# Side-chain preferences of a minibinder against FlgN

An aspartate stands out in the binding site on the flagellar protein FlgN from Eubacteriales, an acidic residue on a helical surface rich in leucine and arginine. Here an 88-residue minibinder is varied against that surface.

Target sequence: MEALELQQALALEKRMYTLLNEAFDISKQLAEAIERGDQVAIRILLSMRREPLENLRKVRHALEEQRDALAPAQARQLAELLNGAAAVGKEEERLAEQVALNGRLLKQIVELDRILNQKLGGEKSLYHKKLDTGPSG

Starting binder: EDDELFSEIKFELLHSYIETLPFLVQHARSKETKRLLLRYFTEMIEGLREELDDDDDDDDDDEERREAIEELEEELQEAIEILKKELR

Co-folded model of the target and the binder:
């Protein structure tokens, strides 16, 4: 791939990193609000999280447009790098490293969201616990 | 009281998640992340199905909630199928 095309993909992946960090920071605040039972904060934070997630969709679209504009061999090379293939050269190493970083960050976000969901519904399913049997309080 | 509050917030969290499903599926690029999402989405769909089975057959609020849960289940099932295909 040409250096310009690698630079464009790297710029998009760096933008993804910024947006993923924004979503992650909001999700961490959401975890704290859930822990303290702050309904107003929870609703605000859920609403705030939508914007970085919508912007991530725009980055996804831009990456697709770049792939669609490339010749088939270059499009395959880009797709392989974006899927975590090992870099062959130094310029490709920067993109591959950013892709891996974004993947780890996304995994952290999903793990946190899974924990949030468990806290809101209990560690087991709501129906497995038979929530009517315990005294409140 | 507390259970009802957390059930509403949990539903809002899950509902906001449905808006991001296409991004998550497309950008879960490693097999490890795809397996994590597959596990999470499977846990979500099992929980939603249990809520549909716990039918407190009552009024319009129950029907609206049921329709929303069924829509979320359909979106999750589609995402699960995509992830399974990609993991082959």
């Amino acid at each position: 791939m040409e250096a310009l095309e690698l630079q464009q993909a790297l710029a998009l992946e760096k933008r993804m990193y910024t947006l993923l960090n924004e979503a992650f920071d909001i999700s961490k605040q959401l975890a704290e609000a859930i822990e303290r039972g702050d309904q107003v904060a929870i609703r605000i934070l859920l609403s705030m999280r939508r914007e970085p997630l919508e912007n991530l969709r725009k980055v996804r679209h831009a990456l697709e447009e770049q792939r669609d504009a490339l010749a088939p061999a270059q499009a395959r090379q880009l797709a392989e790098l974006l899927n975590g293939a090992a870099a062959v050269g130094k310029e490709e190493e920067r993109l591959a490293e950013q892709v891996a970083l974004n993947g780890r960050l996304l995994k952290q976000i999903v793990e946190l969201d899974r924990i949030l969901n468990q806290k809101l519904g209990g560690e087991k399913s709501l129906y497995h616990k038979k929530l009517d049997t315990g005294p409140s309080g | 009281e507390d259970d009802e509050l957390f059930s509403e917030i949990k539903f809002e969290l899950l509902h906001s998640y449905i808006e991001t499903l296409p991004f998550l599926v497309q950008h879960a690029r490693s097999k490890e992340t795809k397996r994590l999402l597959l596990r999470y989405f499977t846990e979500m769909i099992e929980g939603l199905r249990e809520e549909l089975d716990d039918d407190d057959d009552d009024d319009d609020d129950d029907e609206e909630r049921r329709e929303a849960i069924e829509e979320l289940e359909e979106e999750l099932q589609e995402a699960i199928e995509i992830l399974k295909k990609e993991l082959r």

All structures are computer models, and all binding effects are predicted from them rather than measured. Every mutation is in the binder, and each design is made from, and compared with, the running best.

## 1. p.Leu5Gln

Predicted affinity decreases following p.Leu5Gln. Leu5, early in the binder's first helix, packs against the target's Gln39, whereas the glutamine variant cannot be placed reliably. A nonpolar side chain may suit this end of the interface better.

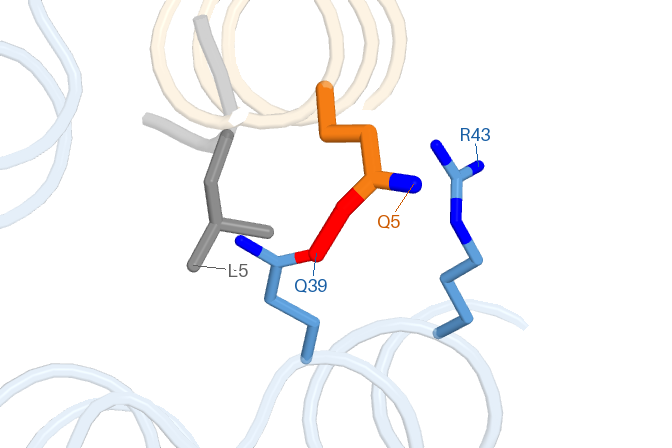
The p.Leu5Gln mutation, old side chain in gray and new in orange, with target Gln39 and Arg43 in blue. These views use one predicted model apiece and draw its polar contacts as dashes; the discussion ignores those that don't recur across predictions.

## 2. p.Tyr40His + p.Glu43Arg + p.Glu50Asn + p.Asp54Asn

When these second-helix mutations are introduced, the complex is predicted to be weaker, and its arrangement becomes uncertain. Originally, Tyr40 lies against target Asp113, Arg114 and Asn117, and Glu43 forms a salt bridge with Arg114; the other two positions make no stable contact. A smaller ring and a reversed charge are plausible, but inseparable, causes.

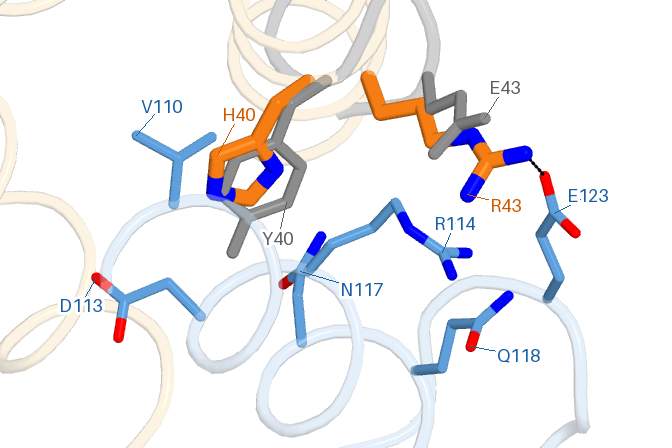
The p.Tyr40His + p.Glu43Arg mutations with target Asp113, Arg114 and Asn117.

## 3. p.Tyr17Glu

Introducing p.Tyr17Glu into the first helix leaves predicted binding essentially unchanged. Tyrosine packs on the target's Asp113; glutamate pairs with target Arg49 but brings negative charge near Asp113. Attraction and repulsion may cancel, and the starting binder stays.

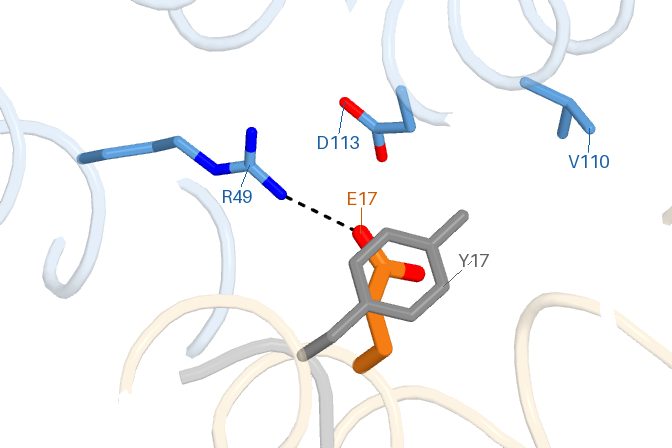
The p.Tyr17Glu mutation with target Arg49 and Asp113.

## 4. p.Leu24Tyr + p.Glu43Asp + p.Met44Arg

This variant is predicted to bind more tightly and becomes the running best. Leu24, in the first helix, contacts only target Leu106; tyrosine also covers Val110 and hydrogen-bonds to Asp113. A ring with a polar tip seems suited to a nonpolar patch bordered by an acid. However, Asp43 gives up the bridge to target Arg114, Arg44 grazes target Asn117 and the binder shifts, so the credit cannot be assigned.

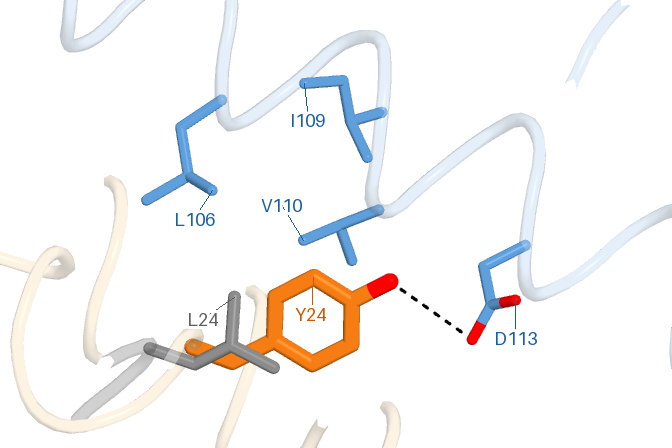
The p.Leu24Tyr mutation with target Leu106, Val110 and Asp113.

## 5. p.His27Leu

The p.His27Leu variant appears, in the model, to bind far more strongly, and it is carried forward. At the end of the first helix, histidine rests on target Met16 and Arg60, whereas leucine settles against target Leu56 and Leu106. Binder Leu13 also gains contacts with target Leu30, Ile34 and Ile42. Replacing a polar ring among leucines probably improves hydrophobic burial and seats the whole helix better.

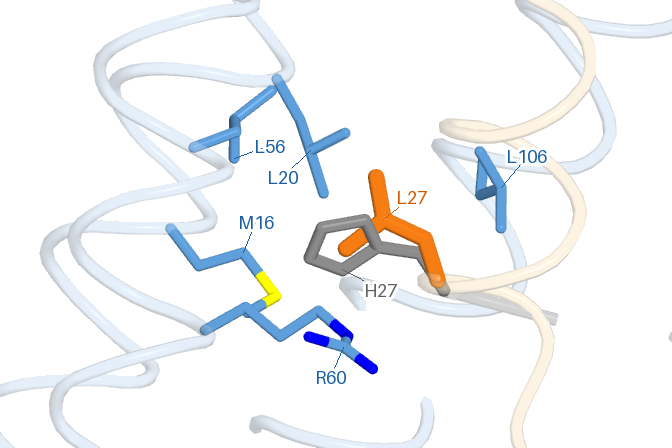
The p.His27Leu mutation with target Met16, Leu56, Arg60 and Leu106.

## 6. p.Phe6Tyr + p.Gln26Glu

Predicted affinity increases following this first-helix pair, and both mutations are kept. Position 6 trades packing on target Tyr127 for light contact with Leu120 and Glu123. Gln26 only skims target Arg57 and Arg60, while glutamate forms a salt bridge with Arg57. Charge pairing is a likely contributor, although neither mutation is tested alone.

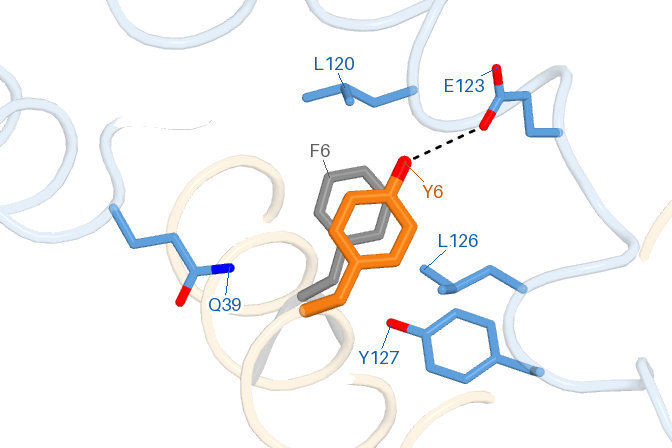
The p.Phe6Tyr mutation with target Leu120, Glu123 and Tyr127.

## 7. p.Tyr17Glu + p.Glu63Lys

With these mutations, the modelled complex is about as tight as the running best, which stands. Tyr17 now packs on target Asp113 and Asn117, and glutamate substitutes a hydrogen bond to Asn117. Position 63, in the third helix, has no stable target contact with either charge.

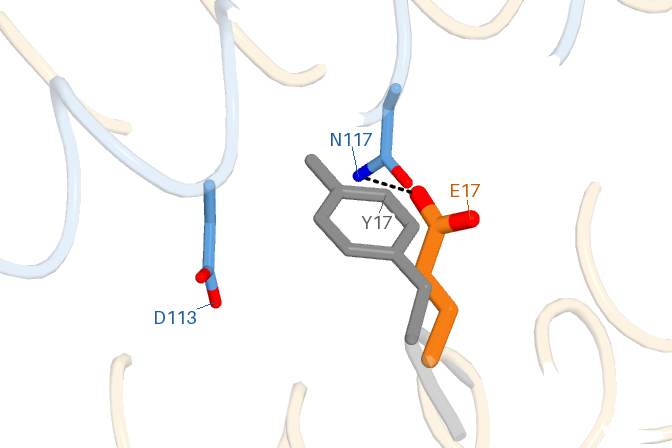
The p.Tyr17Glu mutation with target Asp113 and Asn117.

## 8. p.Lys10Tyr + p.Arg29Asn + p.Asp59Glu

Introducing this set greatly weakens predicted binding. In the first helix, Lys10 hydrogen-bonds to the target backbone at Leu120 and Glu123, while tyrosine packs on target Tyr127 instead. In the following loop, Asn29 reaches target Arg60 and Asn83 but lacks Arg29's salt bridge to target Glu13. Binder Glu26 also loses its bridge, and position 59 stays clear of the target. The lost polar anchors probably matter together.

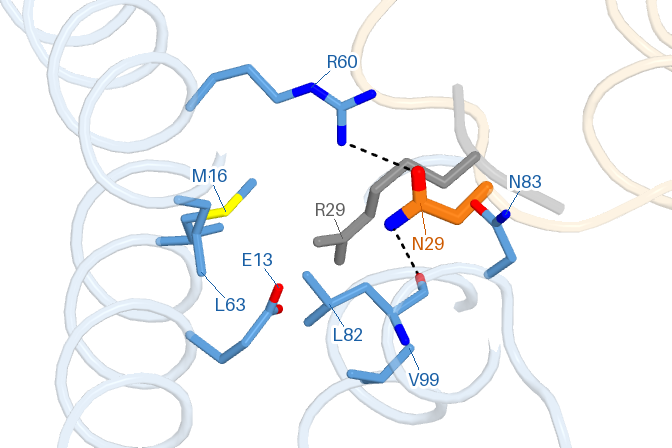
The p.Arg29Asn mutation with target Glu13, Arg60 and Asn83.

## 9. p.Tyr17Glu

On its own, p.Tyr17Glu is predicted to bind much like the running best and is not adopted. Packing on target Asp113 and Asn117 again gives way to a hydrogen bond with Asn117, suggesting that the ring is dispensable.

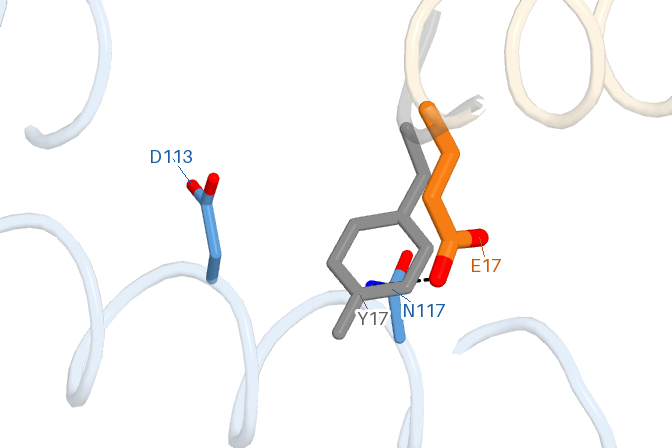
The p.Tyr17Glu mutation beside target Asp113 and Asn117.

## 10. p.Phe23Val

The p.Phe23Val variant seems, by computation, to bind about as strongly as the running best, which remains. From the first helix, phenylalanine spans target Leu53, Glu54 and Arg57, but valine reaches only Arg57. The extra bulk apparently adds little.

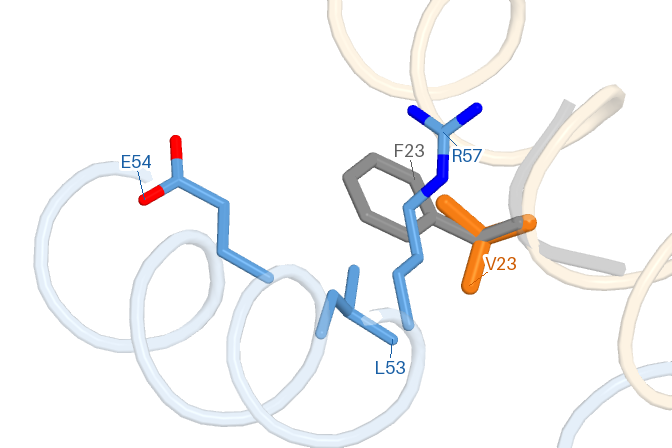
The p.Phe23Val mutation with target Leu53, Glu54 and Arg57.

## 11. p.Glu12Asp + p.Ser16Leu + p.Ala28Gln

Predicted affinity falls sharply following these mutations. In the first helix, Asp12 keeps the salt bridge to target Arg43 but loses glutamate's packing, and Leu16 retains contact with target Leu46 without serine's hydrogen bond to Arg49. In the loop, Gln28 packs on target Leu106, which alanine only brushes. The binder shifts and its Leu13 leaves target Leu30 and Ile34, so added bulk may be displacing the helix.

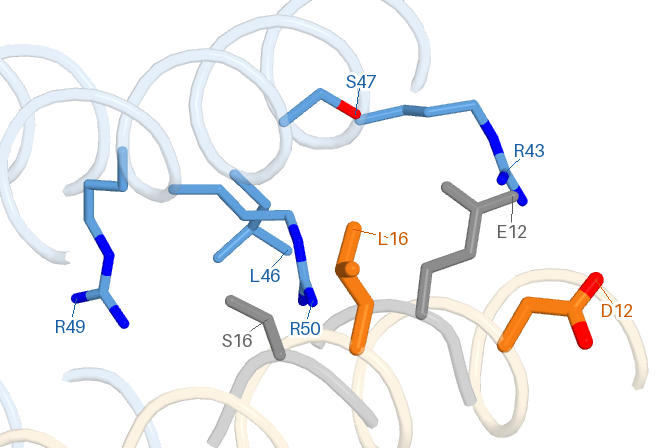
The p.Glu12Asp + p.Ser16Leu mutations with target Arg43, Leu46 and Arg49.

## 12. p.Ser16Ala + p.Tyr17Glu + p.Thr20Ala + p.Phe23Val

When these first-helix mutations are introduced, the predicted complex is tighter, and all are carried forward. Ala16 keeps target Leu46 but drops the hydrogen bond to Arg49. Glu17 lightly touches target Asn117, and Ala20, like threonine, skims Arg49 and Leu53. Val23 now packs on target Leu53, Leu56 and Arg57, and binder Leu27 gains target Met16. Glu17 and Val23 are individually neutral, so the gain may come from the helix-favoring alanines or from smaller side chains fitting together.

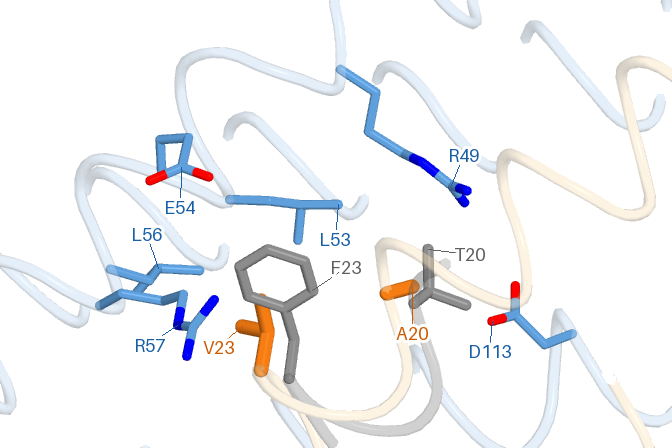
The p.Thr20Ala + p.Phe23Val mutations with target Arg49, Leu53, Leu56 and Arg57.

## 13. p.Ile9Arg + p.Arg39Glu + p.Phe41Ala

Adding this set leaves predicted binding essentially unchanged, and it is not kept. In the first helix, Arg9 preserves isoleucine's contact with target Ile42, perhaps through its aliphatic stem, but loses Gln39. In the second, Glu39 newly grazes target Arg114, and position 41 remains out of contact.

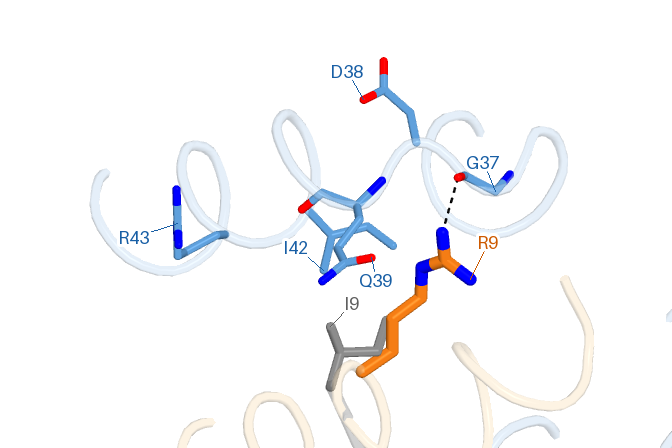
The p.Ile9Arg mutation with target Gln39 and Ile42.

## 14. p.Glu8Tyr + p.Pro22Met + p.Arg29Gln

This variant is expected to bind more loosely. In the first helix, Tyr8 loses a faint contact with target Gln39, and Met22 only brushes target Arg57, on which proline packs. Gln29 rests on target Asn83, abandoning arginine's contacts with Glu13, Met16 and Leu82. As in design 8, the missing salt bridge is a plausible but unproven cause.

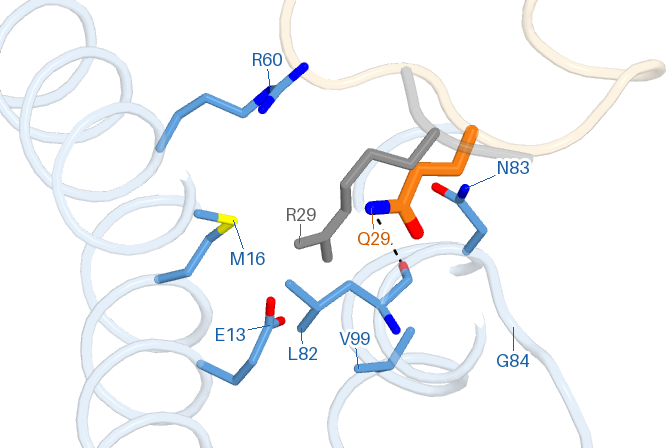
The p.Arg29Gln mutation with target Glu13, Met16, Leu82 and Asn83.

## 15. p.Ile9Lys + p.Val23Glu + p.Glu26Gln + p.Leu27His

This variant is predicted to bind far less strongly, and no dependable complex emerges. Polar residues replace Ile9, Val23 and Leu27, which pack on target residues including Ile42, Leu53 and Leu106, respectively, while Gln26 removes the charge paired with target Arg57. Given design 5, restoring histidine probably explains part of the loss.

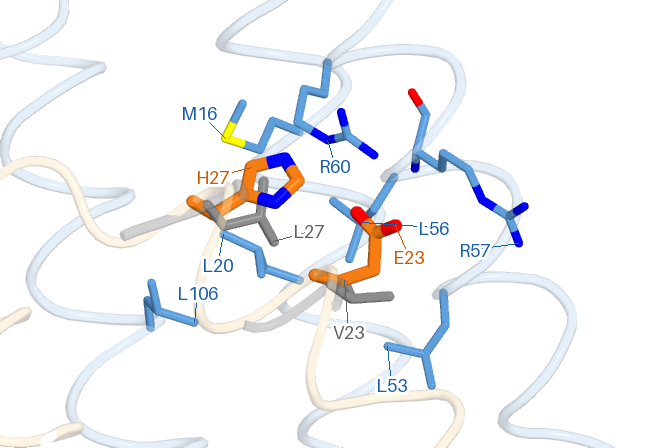
The p.Val23Glu + p.Leu27His mutations with target Leu53, Leu56 and Leu106.

## 16. p.Asp3Glu + p.Leu5Glu + p.Arg44Leu

Predicted affinity decreases following these mutations. Position 3 stays out of contact, while Glu5 and Leu44 still pack on target Gln39 and Asn117, respectively, so direct contacts explain little. Elsewhere, binder Leu27 loses target Leu106. The result echoes design 1, where position 5 also becomes polar.

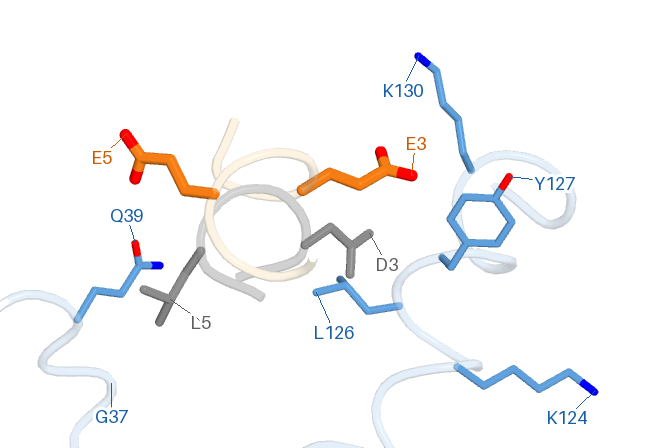
The p.Asp3Glu + p.Leu5Glu mutations with target Gln39 and Lys124.

## 17. p.Ile9Met + p.Glu17His + p.Val23Trp

With this set, the modelled complex is much weaker. Met9 keeps isoleucine's partners, and His17 skims target Asp113 as well as Asn117. Trp23 exchanges valine's contact with target Leu56 for Glu54, and binder Pro22 leaves target Arg57. Phenylalanine is tolerated here on an earlier background, but tryptophan may be too large.

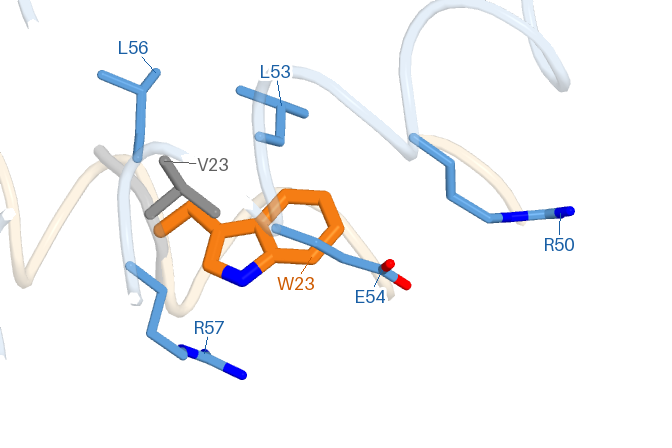
The p.Val23Trp mutation with target Leu53, Glu54, Leu56 and Arg57.

## What FlgN asks of a binder

Design 12, which also carries the mutations of designs 4, 5 and 6, is the overall best. Its interface is modelled with confidence, and its predicted binding far exceeds that of the starting binder.

Final binder: EDDELYSEIKFELLHAEIEALPVYVELARSKETKRLLLRYFTDRIEGLREELDDDDDDDDDDEERREAIEELEEELQEAIEILKKELR

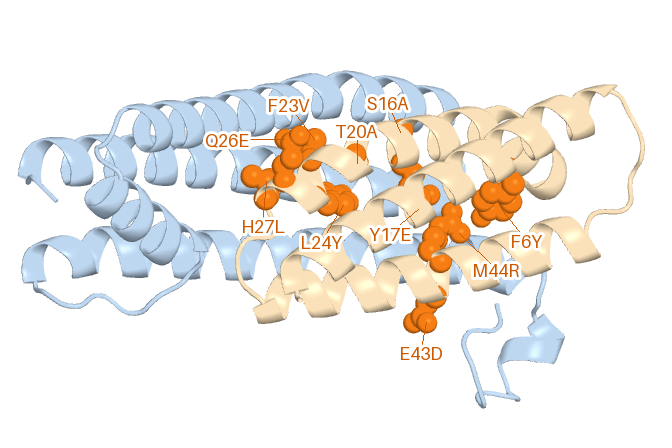
The final complex, target in pale blue and binder in pale orange, with side chains that differ from the start as orange spheres.

The predictions favor a nonpolar face along the binder's first helix, most clearly Leu27 against target Met16, Leu56 and Leu106. Leu5 near target Gln39 and Leu13 on target Ile34 and Leu46 extend that face. Binder Tyr24 and Tyr40 cover target Val110 and Asp113, with Tyr24 hydrogen-bonding to the aspartate. Small residues at binder positions 16, 20 and 23 are favored as a group, while position 17 accepts tyrosine or glutamate.

Around this core, the favored models pair binder Glu12, Glu19, Glu26 and Glu32 with target Arg43, Arg50, Arg57 and Lys107, respectively, and binder Arg29 with target Glu13. The predictions disfavor glutamine at binder position 5 and histidine at 27. Less certainly, since the evidence comes from combined mutations, they argue against leucine at 16, tryptophan at 23, and replacing Arg29 or Tyr40.